A tyrosine on a helix of the target, a DUF1330 domain-containing protein from Hyphomonadaceae, was the landmark of this binding site. Around it lay a glutamine, a patch of alanines, and a few prolines and aspartates. Variants of a 90-residue minibinder were ranked against this surface, each compared with the working design, meaning the best one up to that round. All complexes were modeled, and all binding outcomes were predictions drawn from them rather than measurements.

Target sequence: MPAFIVATVEIQDLDKFKAYATTIAGLAEQYGGESVVKGAAIDVLEGSAPAGERIVVTRFPDEASARAYIADPVYADGKARRAGAATVCMRLVVT

Starting binder sequence: SGKMVNQMLLRVISLSGNTHEFPIAASKKGIILFAKFMHYLRKKFPNSKLRIKPSSKEVPEKEGEKESKENMKKIEKIVKKEDKKDKKSQ

Predicted starting complex, target first:
Amino acid sequence: MPAFIVATVEIQDLDKFKAYATTIAGLAEQYGGESVVKGAAIDVLEGSAPAGERIVVTRFPDEASARAYIADPVYADGKARRAGAATVCMRLVVT
Amino acid sequence: SGKMVNQMLLRVISLSGNTHEFPIAASKKGIILFAKFMHYLRKKFPNSKLRIKPSSKEVPEKEGEKESKENMKKIEKIVKKEDKKDKKSQ
Repeated sequence: MPAFIVATVEIQDLDKFKAYATTIAGLAEQYGGESVVKGAAIDVLEGSAPAGERIVVTRFPDEASARAYIADPVYADGKARRAGAATVCMRLVVT
Repeated sequence: SGKMVNQMLLRVISLSGNTHEFPIAASKKGIILFAKFMHYLRKKFPNSKLRIKPSSKEVPEKEGEKESKENMKKIEKIVKKEDKKDKKSQ
């Protein structure tokens, strides 16, 4: 039963955000993750969202795989490098 | 109807094609241990294929956590052995 990590991202420091992205490159795939949305811009149809907000969606084979990805020490290193560089809201959706 | 959990199946394929499989319960502790072992394997065997496969097998949570601990002890022994080799090669 697939699970999705859905992240909304508002970037404040592009160089630090790229360092994060480089650090975690290929990591999700090791846990069976497949990119569904690769940081697409948001067009708001109803309500409001921060200007320039982007969406990243990654599908995983199951909840445990998605959670193991987030628990990986390489992800933690990337998250530390991302500190102060972006406002991120990361949600797990299990189907 | 006690609490049931899925198992994660870590499949390690050596360069010679031999397959080693370790079922680990999809509990909080099991997920953390799995991720740490993936990190270790990636560092020590960068050319080995690492495959994660969701298991359709469900087990009682307590039984799965016991099995996870047993498998992770085995994995930790492998990790310690390889760490000794790496330290000697430094």

In round 1, I31V shortened an isoleucine on the binder's first helix that rested on the target's Ala64, Arg67 and Ala68. The mutation was predicted to be neutral for binding, and Ile31 stayed. Valine kept Arg67 and Ala68 but no longer reached Ala64. Elsewhere, binder Ile52 left target Tyr31, binder Pro54 traded target Pro61 for Gln30, and binder Ser56 gained a hydrogen bond to target Asp62. The gains and losses may have cancelled.

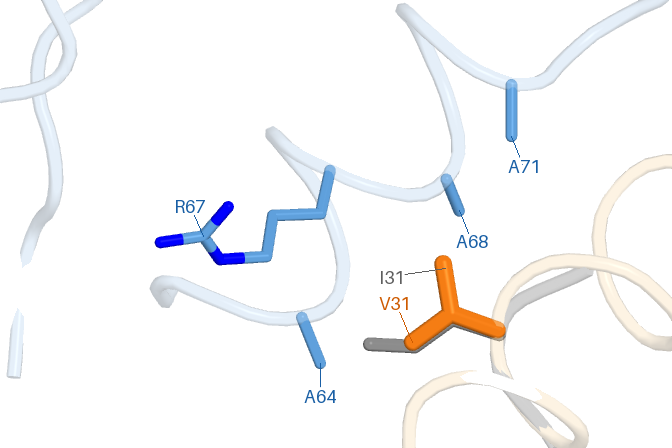
I31V beside target Ala64, Arg67, Ala68 and Ala71, with the old side chain in gray, the new one in orange and target residues in blue. The close-ups each come from a single predicted structure, whose polar contacts are dashed; a bond that most other predictions lack is treated as absent in the text.

Round 2 made P54I on the binder's third strand, where proline lay against the target's loop residues Pro61 and Asp62. Predicted binding deteriorated, and proline was retained. The variant could not be placed reliably on the target, so its contacts were unknown. A side chain that branches next to the backbone may have fitted this loop poorly.

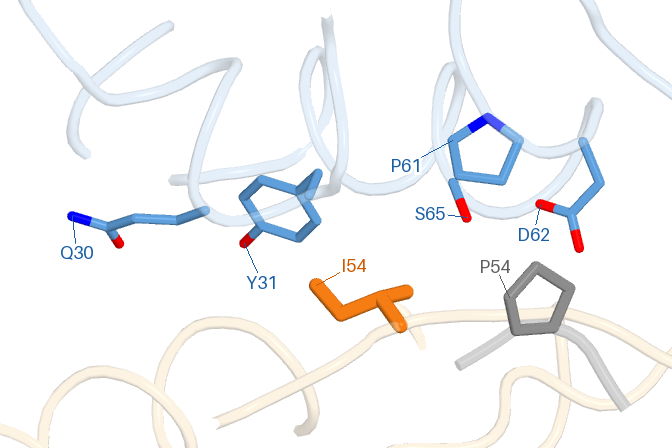
P54I laid onto the earlier design's pose, near target Pro61, Asp62 and Ser65.

Round 3 tried M38L, at a first-helix methionine that leaned on the target's Tyr31. The prediction classed it as strongly affinity-reducing, and it was dropped. No dependable bound arrangement emerged. Leucine is also hydrophobic, which suggested that methionine's reach and flexibility against the aromatic ring mattered more than greasiness alone.

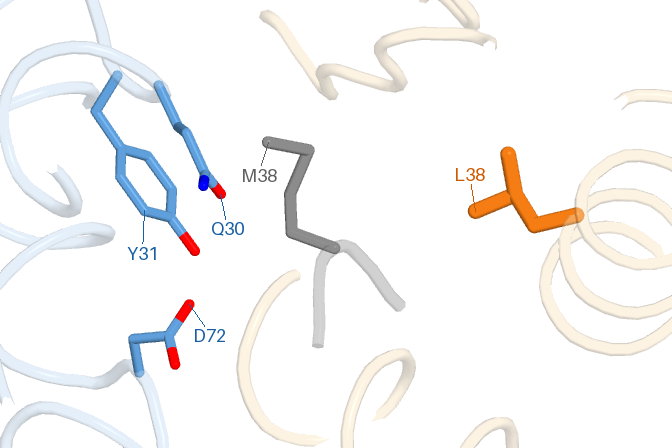
M38L superimposed on the earlier design's pose, with target Gln30, Tyr31 and Asp72.

Round 4 replaced the same partner of target Tyr31 through M38Q. In this variant the binder's modeled hold was weaker, so methionine remained. The position of the binder was uncertain. Glutamine has roughly methionine's length, perhaps explaining why it cost less than leucine, but its polar amide was probably a poorer match for the ring than a thioether.

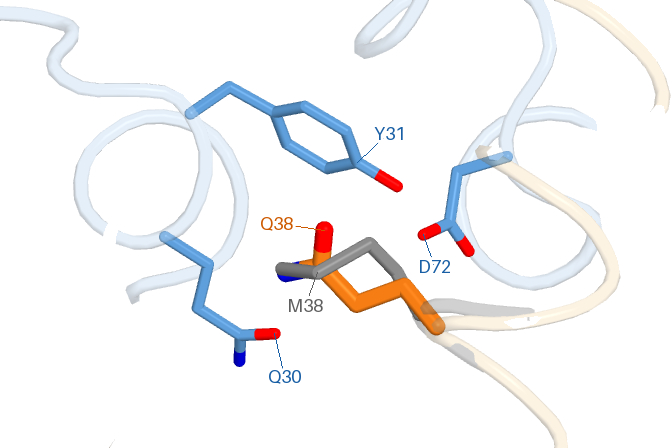
M38Q with target Gln30, Tyr31 and Asp72.

In round 5, R42Y replaced a first-helix arginine that lay along the target's Gln30, hydrogen-bonded to it and formed a salt bridge with Asp72. The binder was predicted to hold on far more loosely than the working design, and the mutation was rejected. No trustworthy complex resulted. A rigid, neutral tyrosine cannot supply a salt bridge, a likely reason for the loss.

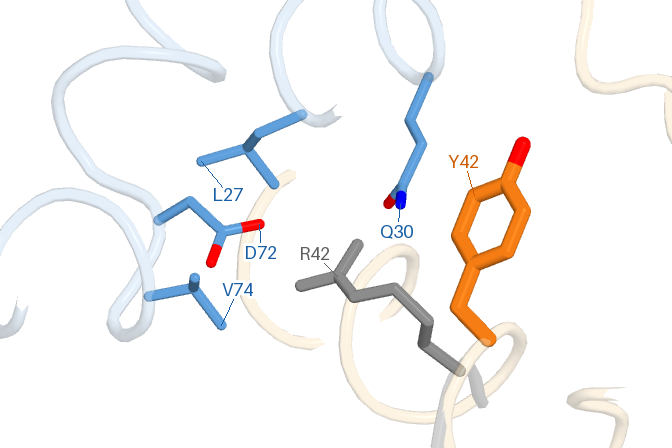
R42Y among target Leu27, Gln30, Asp72 and Val74.

Round 6 combined H39V and I52H. The binder's His39, on the first helix, had touched target Pro73, while its Ile52, on the third strand, had touched target Tyr31. The pair was computed to be unfavorable for binding and was set aside, with its docking unresolved. Removing a ring from beside the proline could have hurt, as could bringing a more polar group to the tyrosine, but the effects could not be separated.

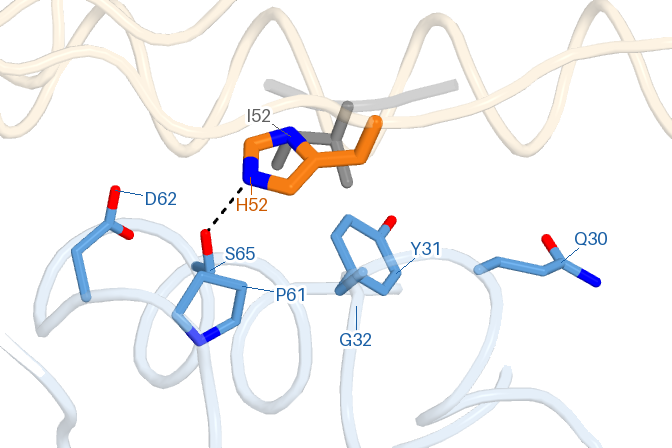
I52H near target Gln30, Tyr31, Pro61 and Asp62.

Round 7 introduced L33E at a first-helix leucine with no persistent target contact. Predicted binding improved, and this variant became the working design. Glutamate made no lasting contact either, so the interface did not explain the gain. It may have favored the binder's fold or its overall charge, given a sequence rich in lysine.

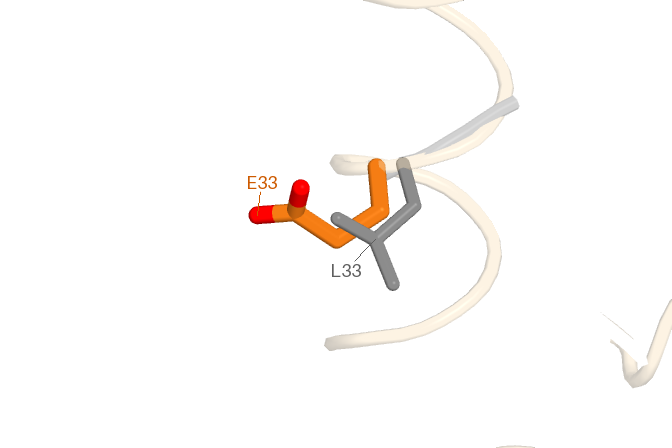
L33E on the binder, with no target residue near enough to be drawn.

Round 8 paired I31M with R42K. Binder Ile31 had covered target Ala64, Arg67 and Ala68, and binder Arg42 had spanned target Gln30 and Asp72. The combination was predicted to reduce affinity sharply and was discarded. It yielded no reliable contacts. Lysine keeps the charge but lacks arginine's broad hydrogen-bonding group, and methionine may have been too long for the alanine patch. Either could have been responsible.

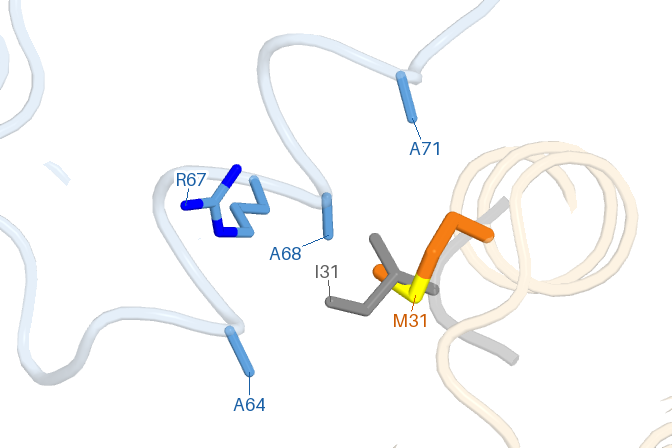
I31M facing target Ala64, Arg67, Ala68 and Ala71.

In round 9, H39K changed the histidine against target Pro73, and K53H changed a third-strand lysine that only grazed target Asp62. The binder's predicted hold was much weaker, and neither mutation was kept. The model settled on no clear binding mode. Losing the ring at position 39 was one plausible cause, and losing a positive charge near the aspartate was another.

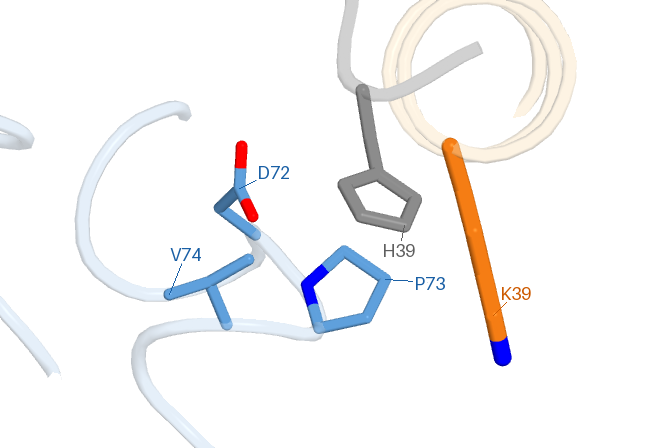
H39K beside target Asp72, Pro73 and Val74.

Round 10 made A35M and H39L, a turn apart on the binder's first helix. The alanine had sat against target Ala68 and Ala71, and the histidine against Pro73. This variant was expected to grip far more loosely than the working design and was abandoned. It had no convincing placement. Methionine may have crowded the closely approaching helices, although the loss of histidine could also have accounted for the result.

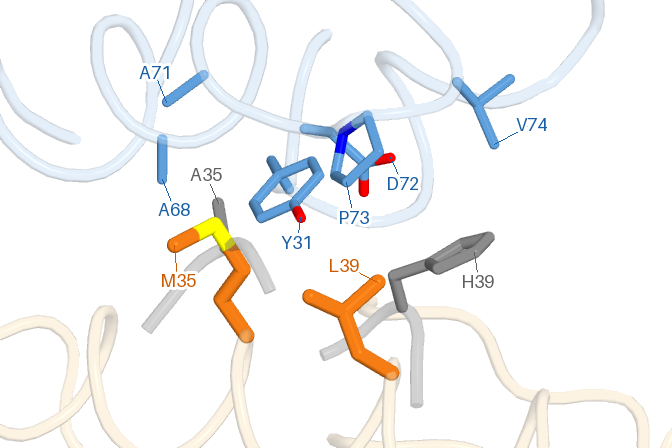
A35M and H39L opposite target Tyr31, Ala68, Ala71, Asp72 and Pro73.

Round 11 changed the binder's contact with target Pro73 alone, through H39R. The prediction was highly unfavorable for binding, and histidine stayed. Although target Asp72 was nearby, the added positive charge produced no well-defined complex. A compact, flat ring probably suited the proline best, a reading consistent with the valine, lysine and leucine variants, though each of those carried a second mutation.

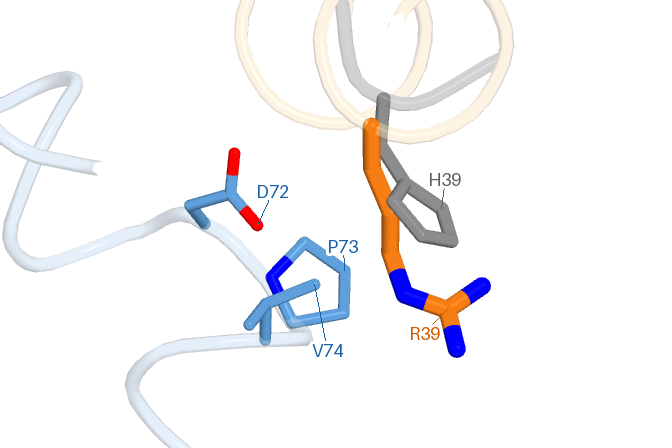
H39R with target Asp72, Pro73 and Val74.

Round 12 brought together F34Y and R42Q. Binder Phe34, on the first helix, had brushed target Tyr31 and Ala68, while binder Arg42 had engaged target Gln30 and Asp72. Computed binding deteriorated greatly, and both were dropped. The bound geometry was unclear. Glutamine's shorter reach and missing charge offered a likely explanation, but the new hydroxyl at position 34 might have contributed.

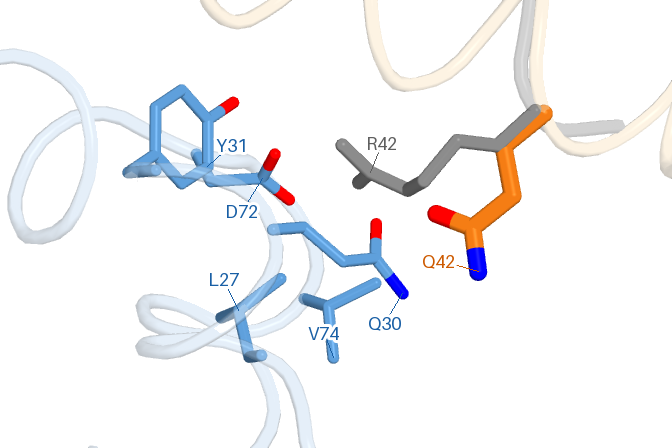
R42Q laid onto the earlier design's pose, among target Leu27, Gln30, Tyr31, Asp72 and Val74.

In round 13, I52V trimmed the third-strand isoleucine that rested on target Tyr31. It was predicted to be affinity-enhancing and joined L33E in the working design. Valine still met Tyr31, and now also touched target Gln30 and formed a backbone-to-backbone hydrogen bond with it, while binder Ala35 lost target Ala68. The smaller side chain probably let the strand draw closer while keeping the nonpolar, branched character that suits a strand.

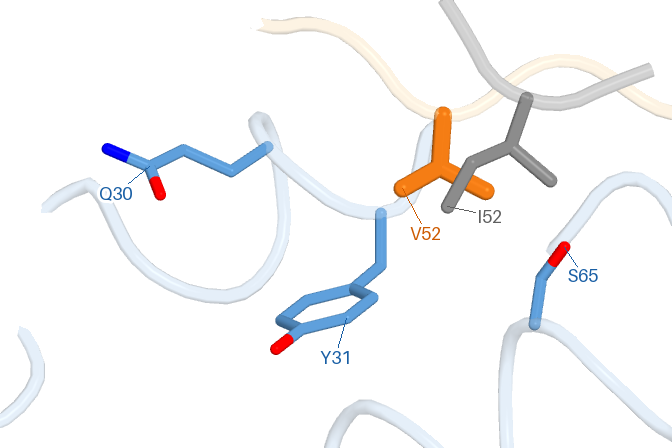
I52V next to target Gln30, Tyr31 and Ser65.

Round 14 tested R42M, at the arginine that hydrogen-bonded to target Gln30 and paired with the charge of Asp72. The modeled hold was far weaker, and arginine was retained. No credible docking was obtained. Methionine is long and flexible but cannot reproduce those polar interactions, so length alone appeared insufficient here.

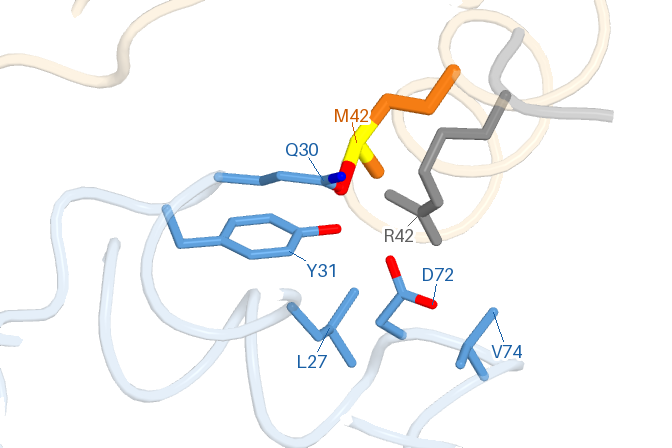
R42M surrounded by target Leu27, Gln30, Tyr31, Asp72 and Val74.

Round 15 combined F34L and P54Y. By then binder Phe34 only skimmed target Tyr31, and binder Pro54 lay on target Pro61. The variant was predicted to hold on more tightly than the working design, and both mutations were carried forward. Tyr54 reached both Pro61 and Asp62 of the target, Leu34 had no consistent target partner, and binder Val52 stopped packing against target Gln30. The broad ring may have covered the loop better, or leucine may have helped the helix settle, but neither was tested alone.

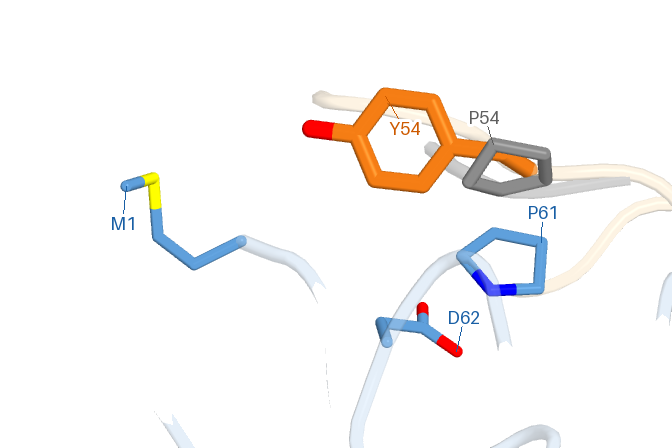
P54Y near target Met1, Pro61 and Asp62.

Round 16 made I13T on the binder's first strand, at a residue with no regular contact with the target. It was computed to be favorable for binding and was adopted. Threonine gained no stable contact, leaving the result unexplained at the interface. Because it is polar and well suited to strands, an effect on the binder's own structure was possible.

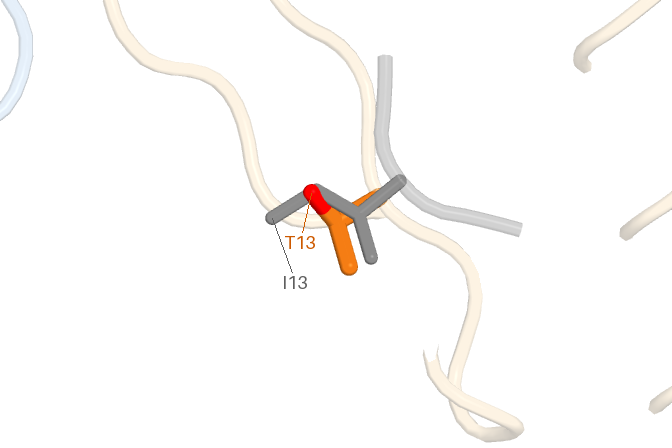
I13T on the binder, with no target residue within drawing distance.

In round 17, A35P replaced the alanine that then touched target Ala71 and Asp72, and Y54P restored proline where tyrosine had met target Pro61 and Asp62. Predicted binding improved, and both were kept. Binder Pro35 retained the alanine's partners and added target Tyr31 and Ala68, while binder Pro54 touched only Pro61. Proline often disrupts helices, but here its compact ring may have filled a shallow hollow. The contacts pointed toward position 35, although the paired mutations left the credit uncertain.

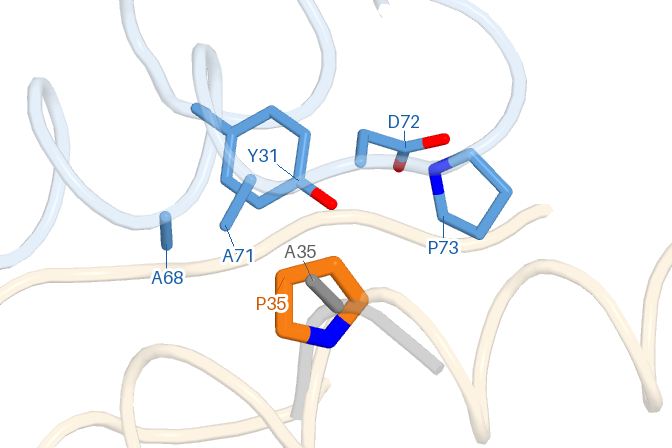
A35P against target Tyr31, Ala68, Ala71, Asp72 and Pro73.

That variant was the best overall, with a confidently modeled interface and far better predicted binding than the start. It carried I13T, L33E, F34L, A35P and I52V. Among its unchanged residues, Met8 still rested on target Ala64, and Arg51 lay against target Gln30 and hydrogen-bonded to the backbone of target Glu29.

Final binder sequence: SGKMVNQMLLRVTSLSGNTHEFPIAASKKGIIELPKFMHYLRKKFPNSKLRVKPSSKEVPEKEGEKESKENMKKIEKIVKKEDKKDKKSQ

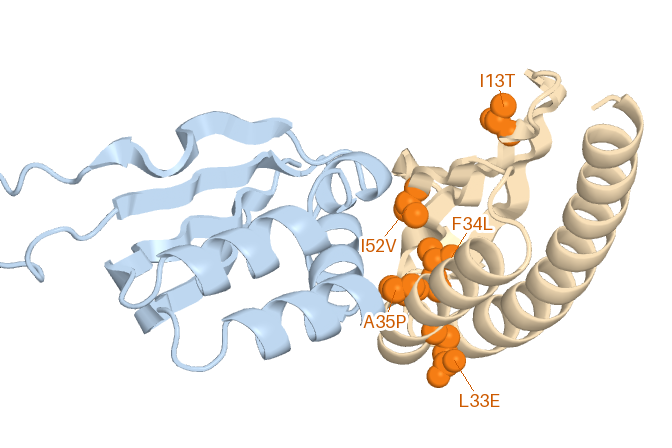
The whole final complex, with the target in pale blue, the binder in pale orange and side chains that differ from the start as orange spheres.

Taken together, the predictions favored a binder with a closely fitted helix and a strand running alongside the target's Gln30 and Tyr31. On the helix, the clearest preferences were arginine at 42 to bridge target Gln30 and Asp72, methionine at 38 against Tyr31, and histidine at 39 against Pro73. The target's alanine patch suited isoleucine or valine at binder position 31 and a compact residue at 35, proline in the best design. On the strand, valine at 52 was preferred and came with a backbone hydrogen bond, while position 54 accommodated proline or tyrosine against target Pro61 but fared worse with isoleucine. Away from the interface, polar residues at 13 and 33 helped. The predictions argued chiefly against replacing Met38, His39 or Arg42, since every variant that did so ranked lower, even when the substitute was chemically similar. Methionine at 31 or 35 also warranted caution, though it was only tried alongside such a replacement.